The target is methylated-DNA--protein-cysteine methyltransferase from Alkaliphilus serpentinus.

Target sequence: MVINLASTTKGLAFIDFNKDTETFNDTLIKAFPNGIIQSDDTENQIYIKQLQEYFSGTRRSFNLPLDLRGTPFQIKVWKALMEIPFGETVSYKFIAERIENPKGTRAVGMANNKNKIPIIIPCHRVVGSDGRLVGYGGGMEIKRTLLGLEGIKISEVDDRVIV

Starting minibinder sequence: SSEDDAEEMIVFLKQLLETMLIAYRAIRKREEGEASKDEVIEAIRGFIESMEDLIEFLEEVEEEEEEEEEEQ

In silico complex, binder last:
């Protein structure tokens, strides 16, 4: 698994998966057209170090500055996601209730799917009310990998979290 | 249900109104020299994204209605 990341002077701004350099740069140009973004590994060492610690199993939470950009609704959802502890899952309905928008479960799902800083903002920790893995912007294989790293067991029969 | 869909429609409409207001305020601040061009563009992108989300929701509702009509 290849992790693409980019930051601004305010902090980590974008994480993507399995992109070549040209494809990722095209995404960055569209997202940050003024060209004030850093994707160089040298400039991103603080983010790379904590991600390496997470994937090695020695880190369960992140302490990183973020440059989080989105609609006010998206920001509410993403901040609520950051409250989900390592190794736990919640439902989309739980998040909708947590942000005081209990009728907005589909809207939460769309915001979750548009998370620009996955892993750090743990959108992979949100599942359906029946425990089933549902949609993930980086792909279901990545969601399974991240949940597995966190010790969450998933049924091979129906892609459901095993309690 | 159609009542649950109507209530969620309100969630999407609130997002649209909020992002439209943010875009309007960004344009006004730029006229006063208090906002950058990038801040205005970002606000407008948020408004566009909210419109696209509403459209996606409406398409999902339409698909559900078509499936219900095909069940006899």
């Amino acid at each position: 698994m290849v992790i693409n990341l980019a930051s601004t002077t305010k902090g980590l701004a974008f994480i993507d998966f399995n992109k070549d350099t040209e494809t990722f740069n095209d995404t960055l140009i569209k997202a940050f057209p003024n060209g004030i973004i850093q994707s160089d590994d040298t400039e991103n060492q603080i983010y790379i170090k904590q991600l390496q610690e997470y994937f090695s199993g020695t880190r369960r939470s992140f302490n990183l500055p973020l440059d989080l950009r989105g609609t006010p609704f998206q920001i509410k959802v993403w901040k609520a996601l950051m409250e989900i502890p390592f190794g736990e899952t919640v439902s989309y309905k739980f998040i909708a209730e947590r942000i005081e928008n209990p009728k907005g479960t589909r809207a939460v799902g769309m915001a979750n799917n548009k998370n620009k800083i996955p892993i750090i903002i743990p959108c992979h920790r949100v599942v359906g009310s029946d425990g089933r893995l549902v949609g993930y912007g980086g792909g279901m294989e990545i969601k399974r990998t991240l949940l597995g790293l966190e010790g969450i067991k998933i049924s091979e029969v129906d892609d459901r979290v095993i309690v | 249900s159609s009542e649950d869909d109507a209530e969620e429609m309100i969630v999407f409409l609130k997002q649209l109104l909020e992002t439209m207001l943010i875009a309007y305020r960004a344009i006004r601040k730029r006229e006063e020299g208090e906002a950058s061009k990038d801040e205005v563009i970002e606000a407008i992108r948020g408004f566009i994204e909210s419109m696209e989300d509403l459209i996606e929701f409406l398409e999902e509702v339409e698909e559900e209605e078509e499936e219900e009509e095909e069940e006899q």

All structures and effects on binding described here are computed predictions, not laboratory measurements.

## Variant 1: Q15F and E64D

Binder Gln15, in helix 1, rests against target Phe73, while Glu64, in helix 2, forms a salt bridge with target Arg106. With Q15F and E64D, the binder is expected to bind less tightly. Phe15 reaches target Asn101 as well as Phe73, and Asp64 keeps the bridge, so the contacts do not explain the decline.

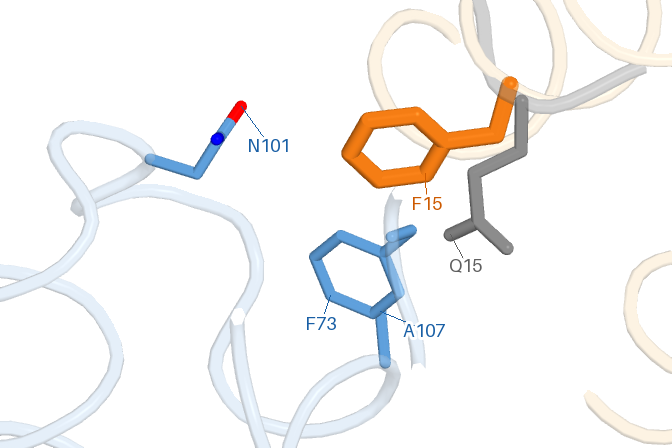
Q15F beside target Phe73, Asn101 and Ala107, with the old side chain gray, the new one orange and target residues blue. Throughout, dashed lines are the polar contacts of just the one model drawn; the discussion ignores those that don't recur across predictions.

## Variant 2: D4E and E8R

Binder Asp4 has no lasting contact, whereas Glu8 lies against target Gly104 and Arg106 and hydrogen-bonds to the backbone of Thr105, Arg106 and Ala107. When D4E and E8R are introduced, predicted binding falls sharply. The binder can no longer be placed reliably. Backbone amides suit a carboxylate, so the positive Arg8 is the likelier cause.

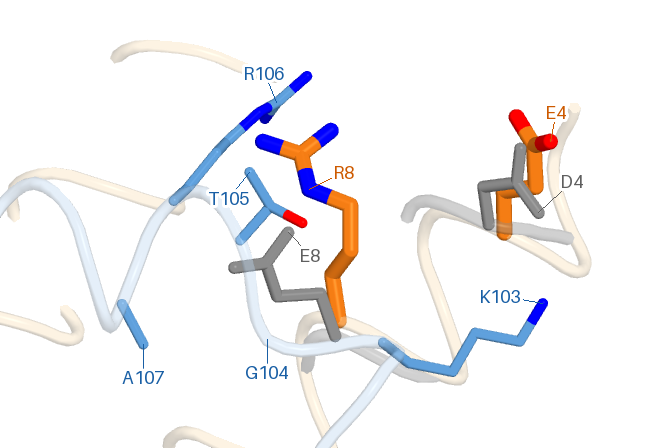
E8R and D4E laid onto the earlier design's pose, with target Lys103 through Ala107.

## Variant 3: F57W and V61F

In the binder's helix 2, Phe57 leans on target Arg106, which Val61 only grazes. For F57W with V61F, the predicted verdict is unfavorable. Trp57 still meets Arg106, but Phe61 has no stable partner. Binder Glu56 gains a salt bridge to target Lys114, while Asp5 loses its bridge to Arg106 and Glu8 its bond to Thr105. The larger rings may displace helix 1.

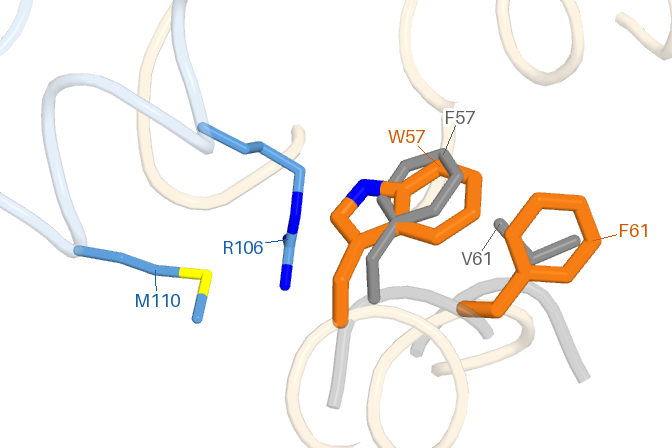
F57W and V61F near target Arg106 and Met110.

## Variant 4: E7W and E18D

Binder Glu7 lies along target Lys103 and pairs with its charge, and Glu18 touches target Pro72. In the modelled complex, the E7W/E18D variant binds less favorably than the best design so far. Trp7 keeps the contact without the salt bridge, and the shorter Asp18 leaves Pro72. Either loss could be responsible.

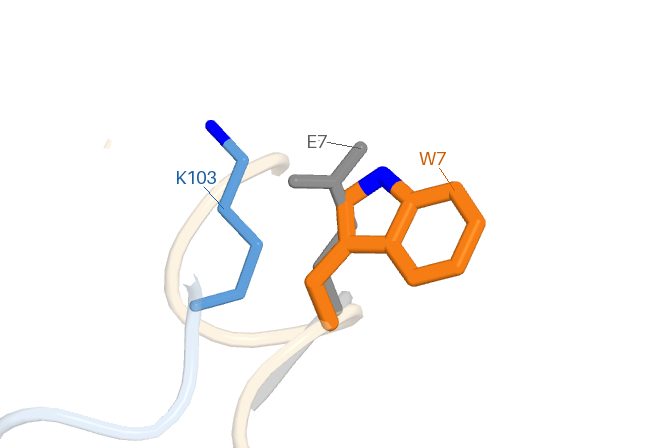
E7W beside target Lys103.

## Variant 5: F12R and F57L

Binder Phe12 sits against target Ala107 and Met110, and Phe57 against target Arg106. With F12R and F57L, the binder is expected to bind far less tightly. No dependable arrangement of the complex emerges. Arg12 probably suits the nonpolar patch poorly, though the smaller Leu57 may contribute.

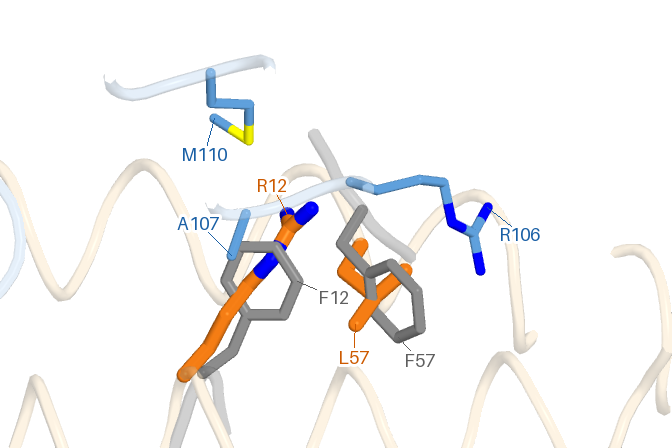
F12R and F57L with target Arg106, Ala107 and Met110.

## Variant 6: R45Y and D53Y

Binder Arg45 brushes target Lys30 and Pro33, while Asp53 touches target Met110 and forms a salt bridge with Lys114. When R45Y and D53Y are introduced, predicted binding declines. Tyr45 only skims Lys30. Tyr53 hydrogen-bonds to target Gln74 and contacts Met110 and Lys114, which may not compensate for the lost charge pair.

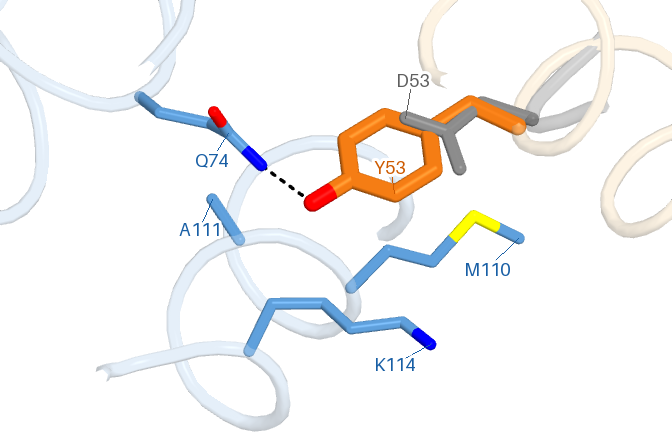
D53Y among target Gln74, Met110, Ala111 and Lys114.

## Variant 7: I22V and E60K

Binder Ile22 rests on target Pro72, and Glu60 lightly touches target Arg106 and Met110. For I22V with E60K, the computed verdict is unfavorable. Val22 scarcely reaches Pro72 and Lys60 has no steady partner, although binder Glu8 gains a salt bridge to Arg106. Looser nonpolar contact or a positive charge near Arg106 could account for the result.

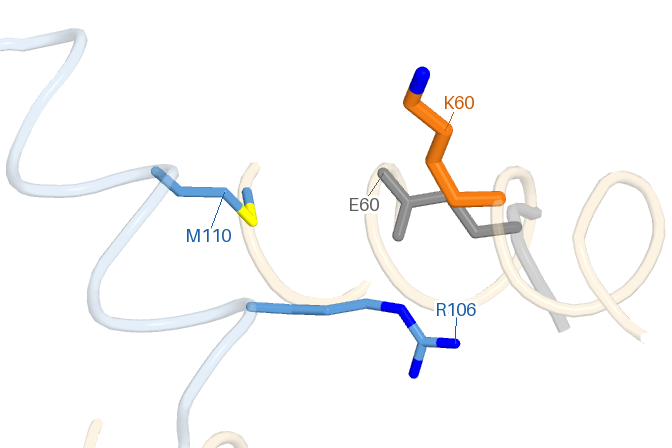
E60K near target Arg106 and Met110.

## Variant 8: Q15I and T19N

Binder Gln15 and Thr19, a helical turn apart, meet target Phe73 and Thr71, respectively. In the modelled complex, the Q15I/T19N variant binds more favorably and becomes the best design so far. Both positions keep their partners, while binder Phe12 gains contact with target Arg106, and Glu49 nestles against target Lys114. Compact, nonpolar isoleucine may fit Phe73 better than glutamine, but neither mutation is tested alone.

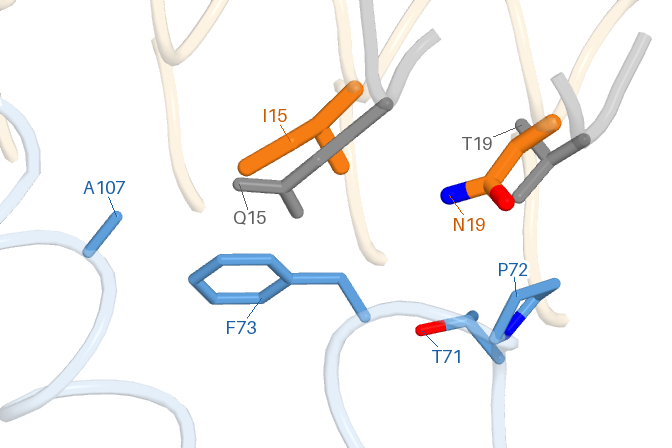
Q15I and T19N with target Thr71, Pro72, Phe73 and Ala107.

## Variant 9: E7D and E18Y

Binder Glu7 forms its salt bridge with target Lys103, and Glu18 adjoins target Pro72. With E7D and E18Y, the binder is expected to bind less tightly. Asp7 preserves the bridge and Tyr18 still meets Pro72, so the contacts offer no clear reason.

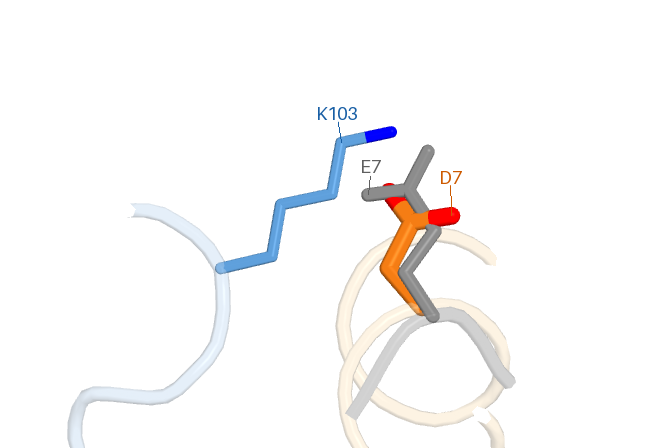
E7D beside target Lys103.

## Variant 10: D5E and I15Q

Binder Asp5 pairs with target Arg106, and Ile15 lies against target Phe73. When D5E and the reversion I15Q are introduced, predicted binding declines. Gln15 still touches Phe73, but Glu5 loses the salt bridge. Binder Val11 gains contact with target Asn101, while Glu8 loses its contact with Gly104 and its backbone bonds to Thr105 and Ala107. Either mutation might have shifted helix 1.

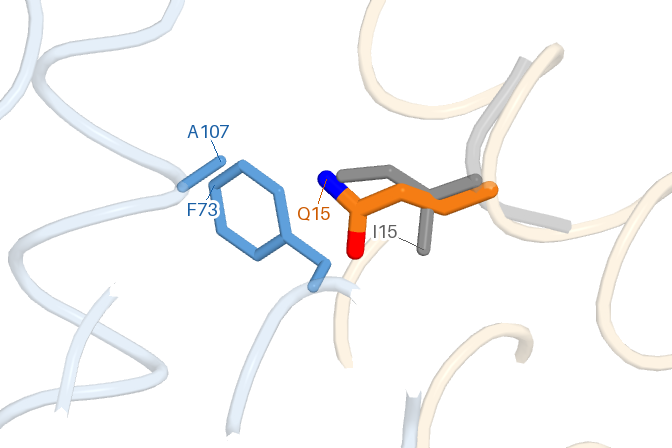
I15Q near target Phe73 and Ala107.

## Variant 11: F12W and R45W

Binder Phe12 now contacts target Arg106, Ala107 and Met110, while Arg45 grazes target Lys30. For F12W with R45W, the predicted verdict is strongly unfavorable. Trp12 loses Arg106, and Trp45 makes no lasting contact. Binder Glu8 also loses its bond to target Thr105, and Glu49 its close fit against Lys114. Tryptophan may be too bulky at position 12.

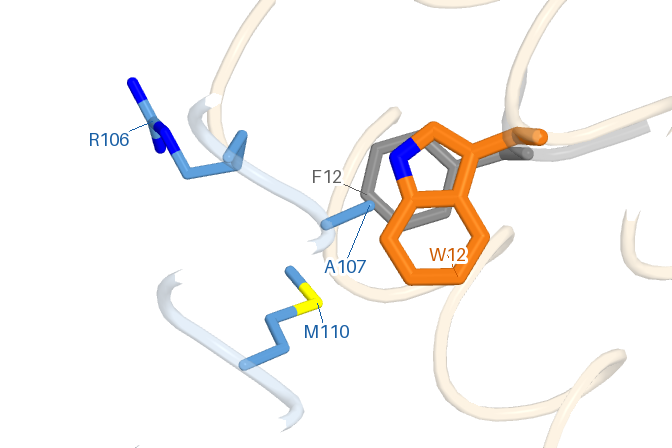
F12W with target Arg106, Ala107 and Met110.

## Variant 12: F12N and D53H

Binder Phe12 and Asp53 both touch target Met110, with Phe12 also against Arg106 and Ala107, and Asp53 bridging to Lys114. In the modelled complex, the F12N/D53H variant binds far less favorably than the best design so far. Its placement is uncertain, plausibly because both a nonpolar ring and a negative charge are gone. Every variant replacing Phe12 fares much worse, although each carries another mutation.

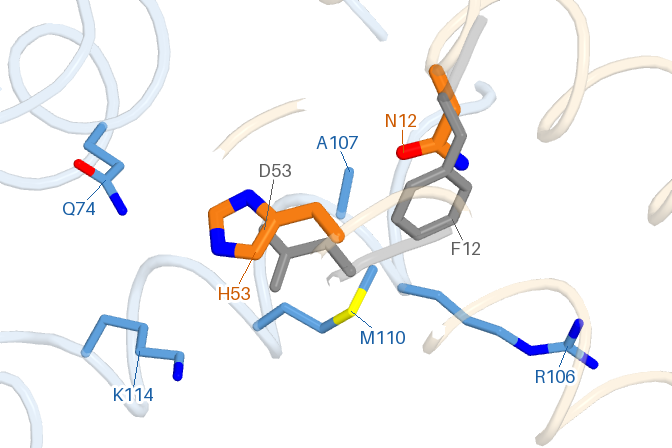
D53H and F12N with target Gln74, Arg106, Ala107, Met110 and Lys114.

## Variant 13: E42F and E59K

In the binder's helix 2, Glu42 just reaches target Arg69, and Glu59 has no stable contact. With E42F and E59K, the binder is expected to bind more tightly, and this becomes the best design so far. Phe42 settles against the target loop at Arg69 and Gly70, while Lys59 stays unengaged. A flat ring suits an arginine side chain and exposed glycine backbone, making E42F the likelier contributor, though it is not isolated.

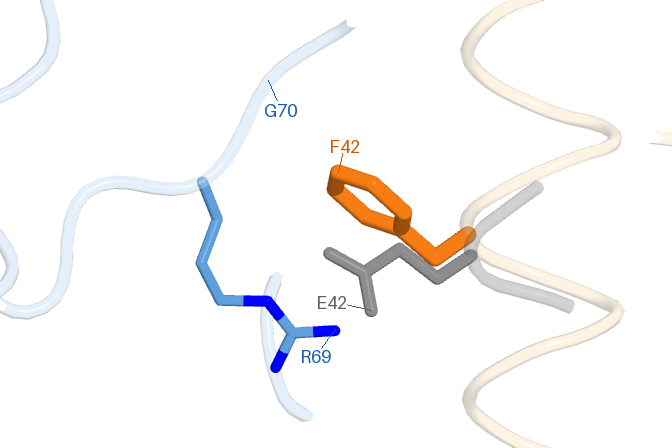
E42F beside target Arg69 and Gly70.

## Variant 14: E56Q and E63R

Binder Glu56 lies against target Met110, and Glu63 has no regular partner. When E56Q and E63R are introduced, predicted binding holds steady, and neither is kept. Gln56 maintains the contact and Arg63 adds none, suggesting that the Met110 contact does not need a charge at position 56.

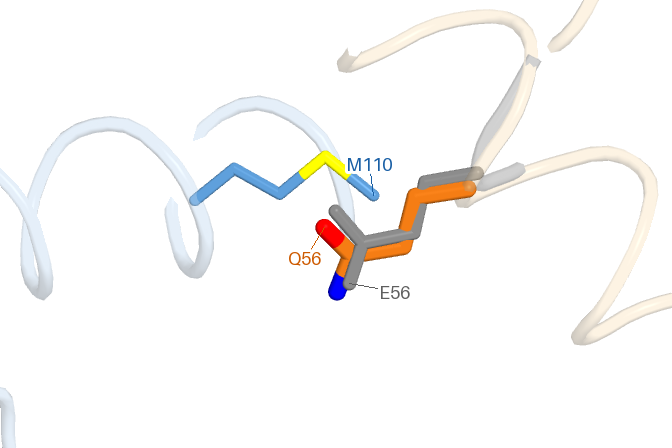
E56Q beside target Met110.

## Variant 15: D38G and I55V

Binder Asp38 touches and hydrogen-bonds to target Asn34, whereas Ile55 makes no sustained target contact. For D38G with I55V, the computed verdict is unfavorable. Gly38 loses the bond and only brushes Asn34, and Val55 remains unengaged. The missing bond is a likely cause, and glycine may also loosen the helix.

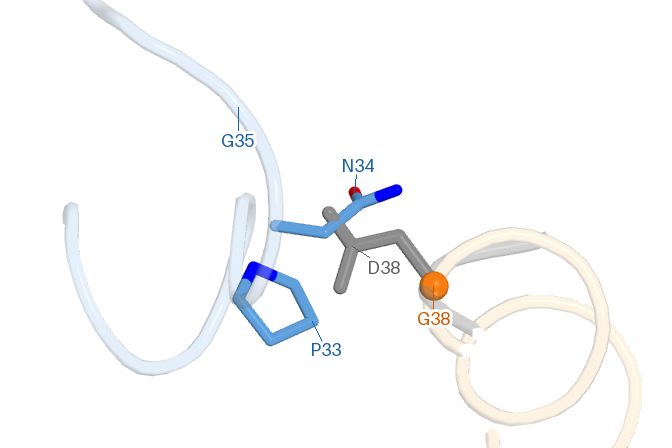
D38G near target Pro33, Asn34 and Gly35.

## Variant 16: K14E and E56Q

Binder Lys14 has no steady partner on the target, while Glu56 meets target Met110. In the modelled complex, the K14E/E56Q variant binds about as favorably as the best design so far, which is retained. Glu14 makes no lasting contact and Gln56 again keeps Met110, so both charge changes appear tolerated.

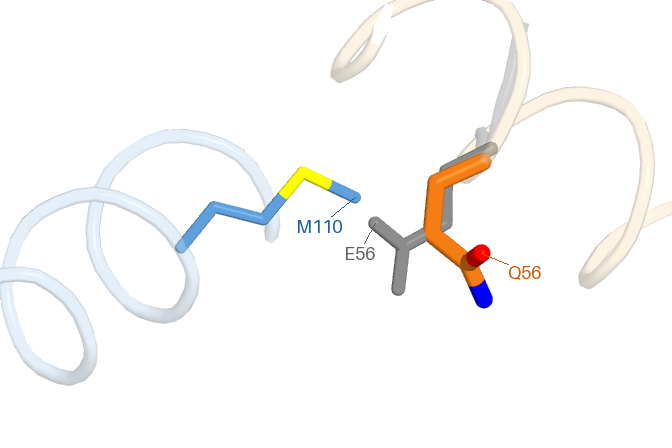
E56Q against target Met110.

## Variant 17: D38G and E56Q

Binder Asp38 hydrogen-bonds to target Asn34, and Glu56 rests on target Met110. With D38G and E56Q, the binder is expected to bind far less tightly. Gly38 again loses the bond, while Gln56 keeps its contact. Since E56Q is tolerated in other pairings, D38G is the probable cause, though the contacts do not explain why the drop exceeds that of variant 15.

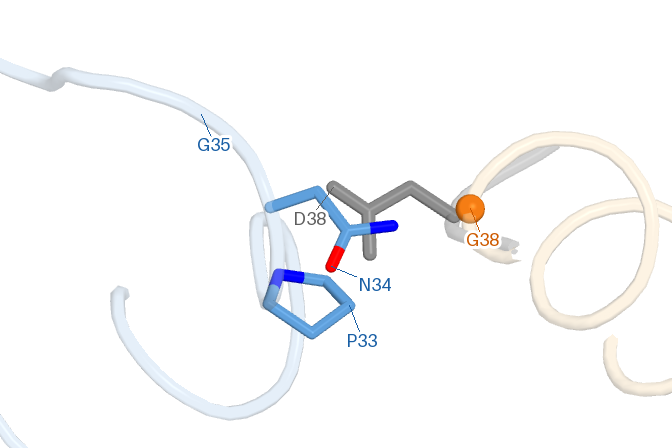
D38G with target Pro33, Asn34 and Gly35.

## The final design

The best design overall is variant 13, carrying Q15I, T19N, E42F and E59K. It is predicted to bind far better than the starting design, with a confidently modelled interface.

Final sequence: SSEDDAEEMIVFLKILLENMLIAYRAIRKREEGEASKDEVIFAIRGFIESMEDLIEFLKEVEEEEEEEEEEQ

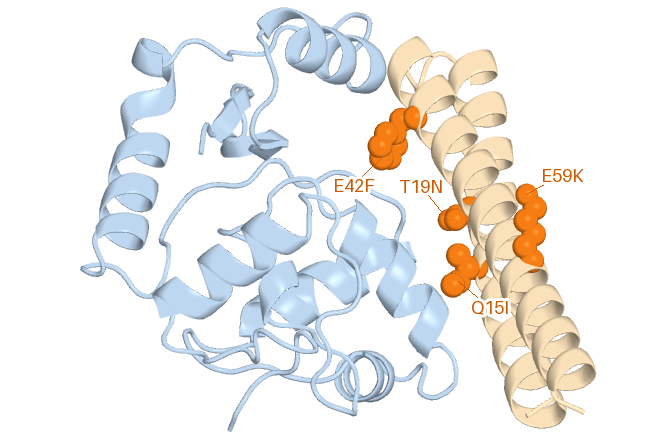
The final complex, with the target pale blue, the binder pale orange and side chains that differ from the start as orange spheres.

Because the mutations come in pairs, preferences at single positions remain inferences. The predictions favor a binder with glutamate at position 8, bonding to the target backbone from Thr105 to Ala107, and phenylalanine at 12, against target Arg106, Ala107 and Met110. Around this core, they favor acidic residues facing the target's positive charges: Asp5 and Glu64 at Arg106, Glu7 at Lys103, and Glu49 and Asp53 at Lys114. Binder Phe57 adds a ring against Arg106.

Along the target stretch from Arg69 to Phe73, the favored binder residues are Phe42 at Arg69 and Gly70, Asn19 at Thr71, Glu18 and Ile22 at Pro72, and Ile15 at Phe73. Binder Asp38 supplies a hydrogen bond to target Asn34, while position 56 accepts glutamate or glutamine. The predictions argue against a positive charge at binder position 8, a polar or larger residue at 12, glycine at 38, and bulky rings in place of salt-bridging acids.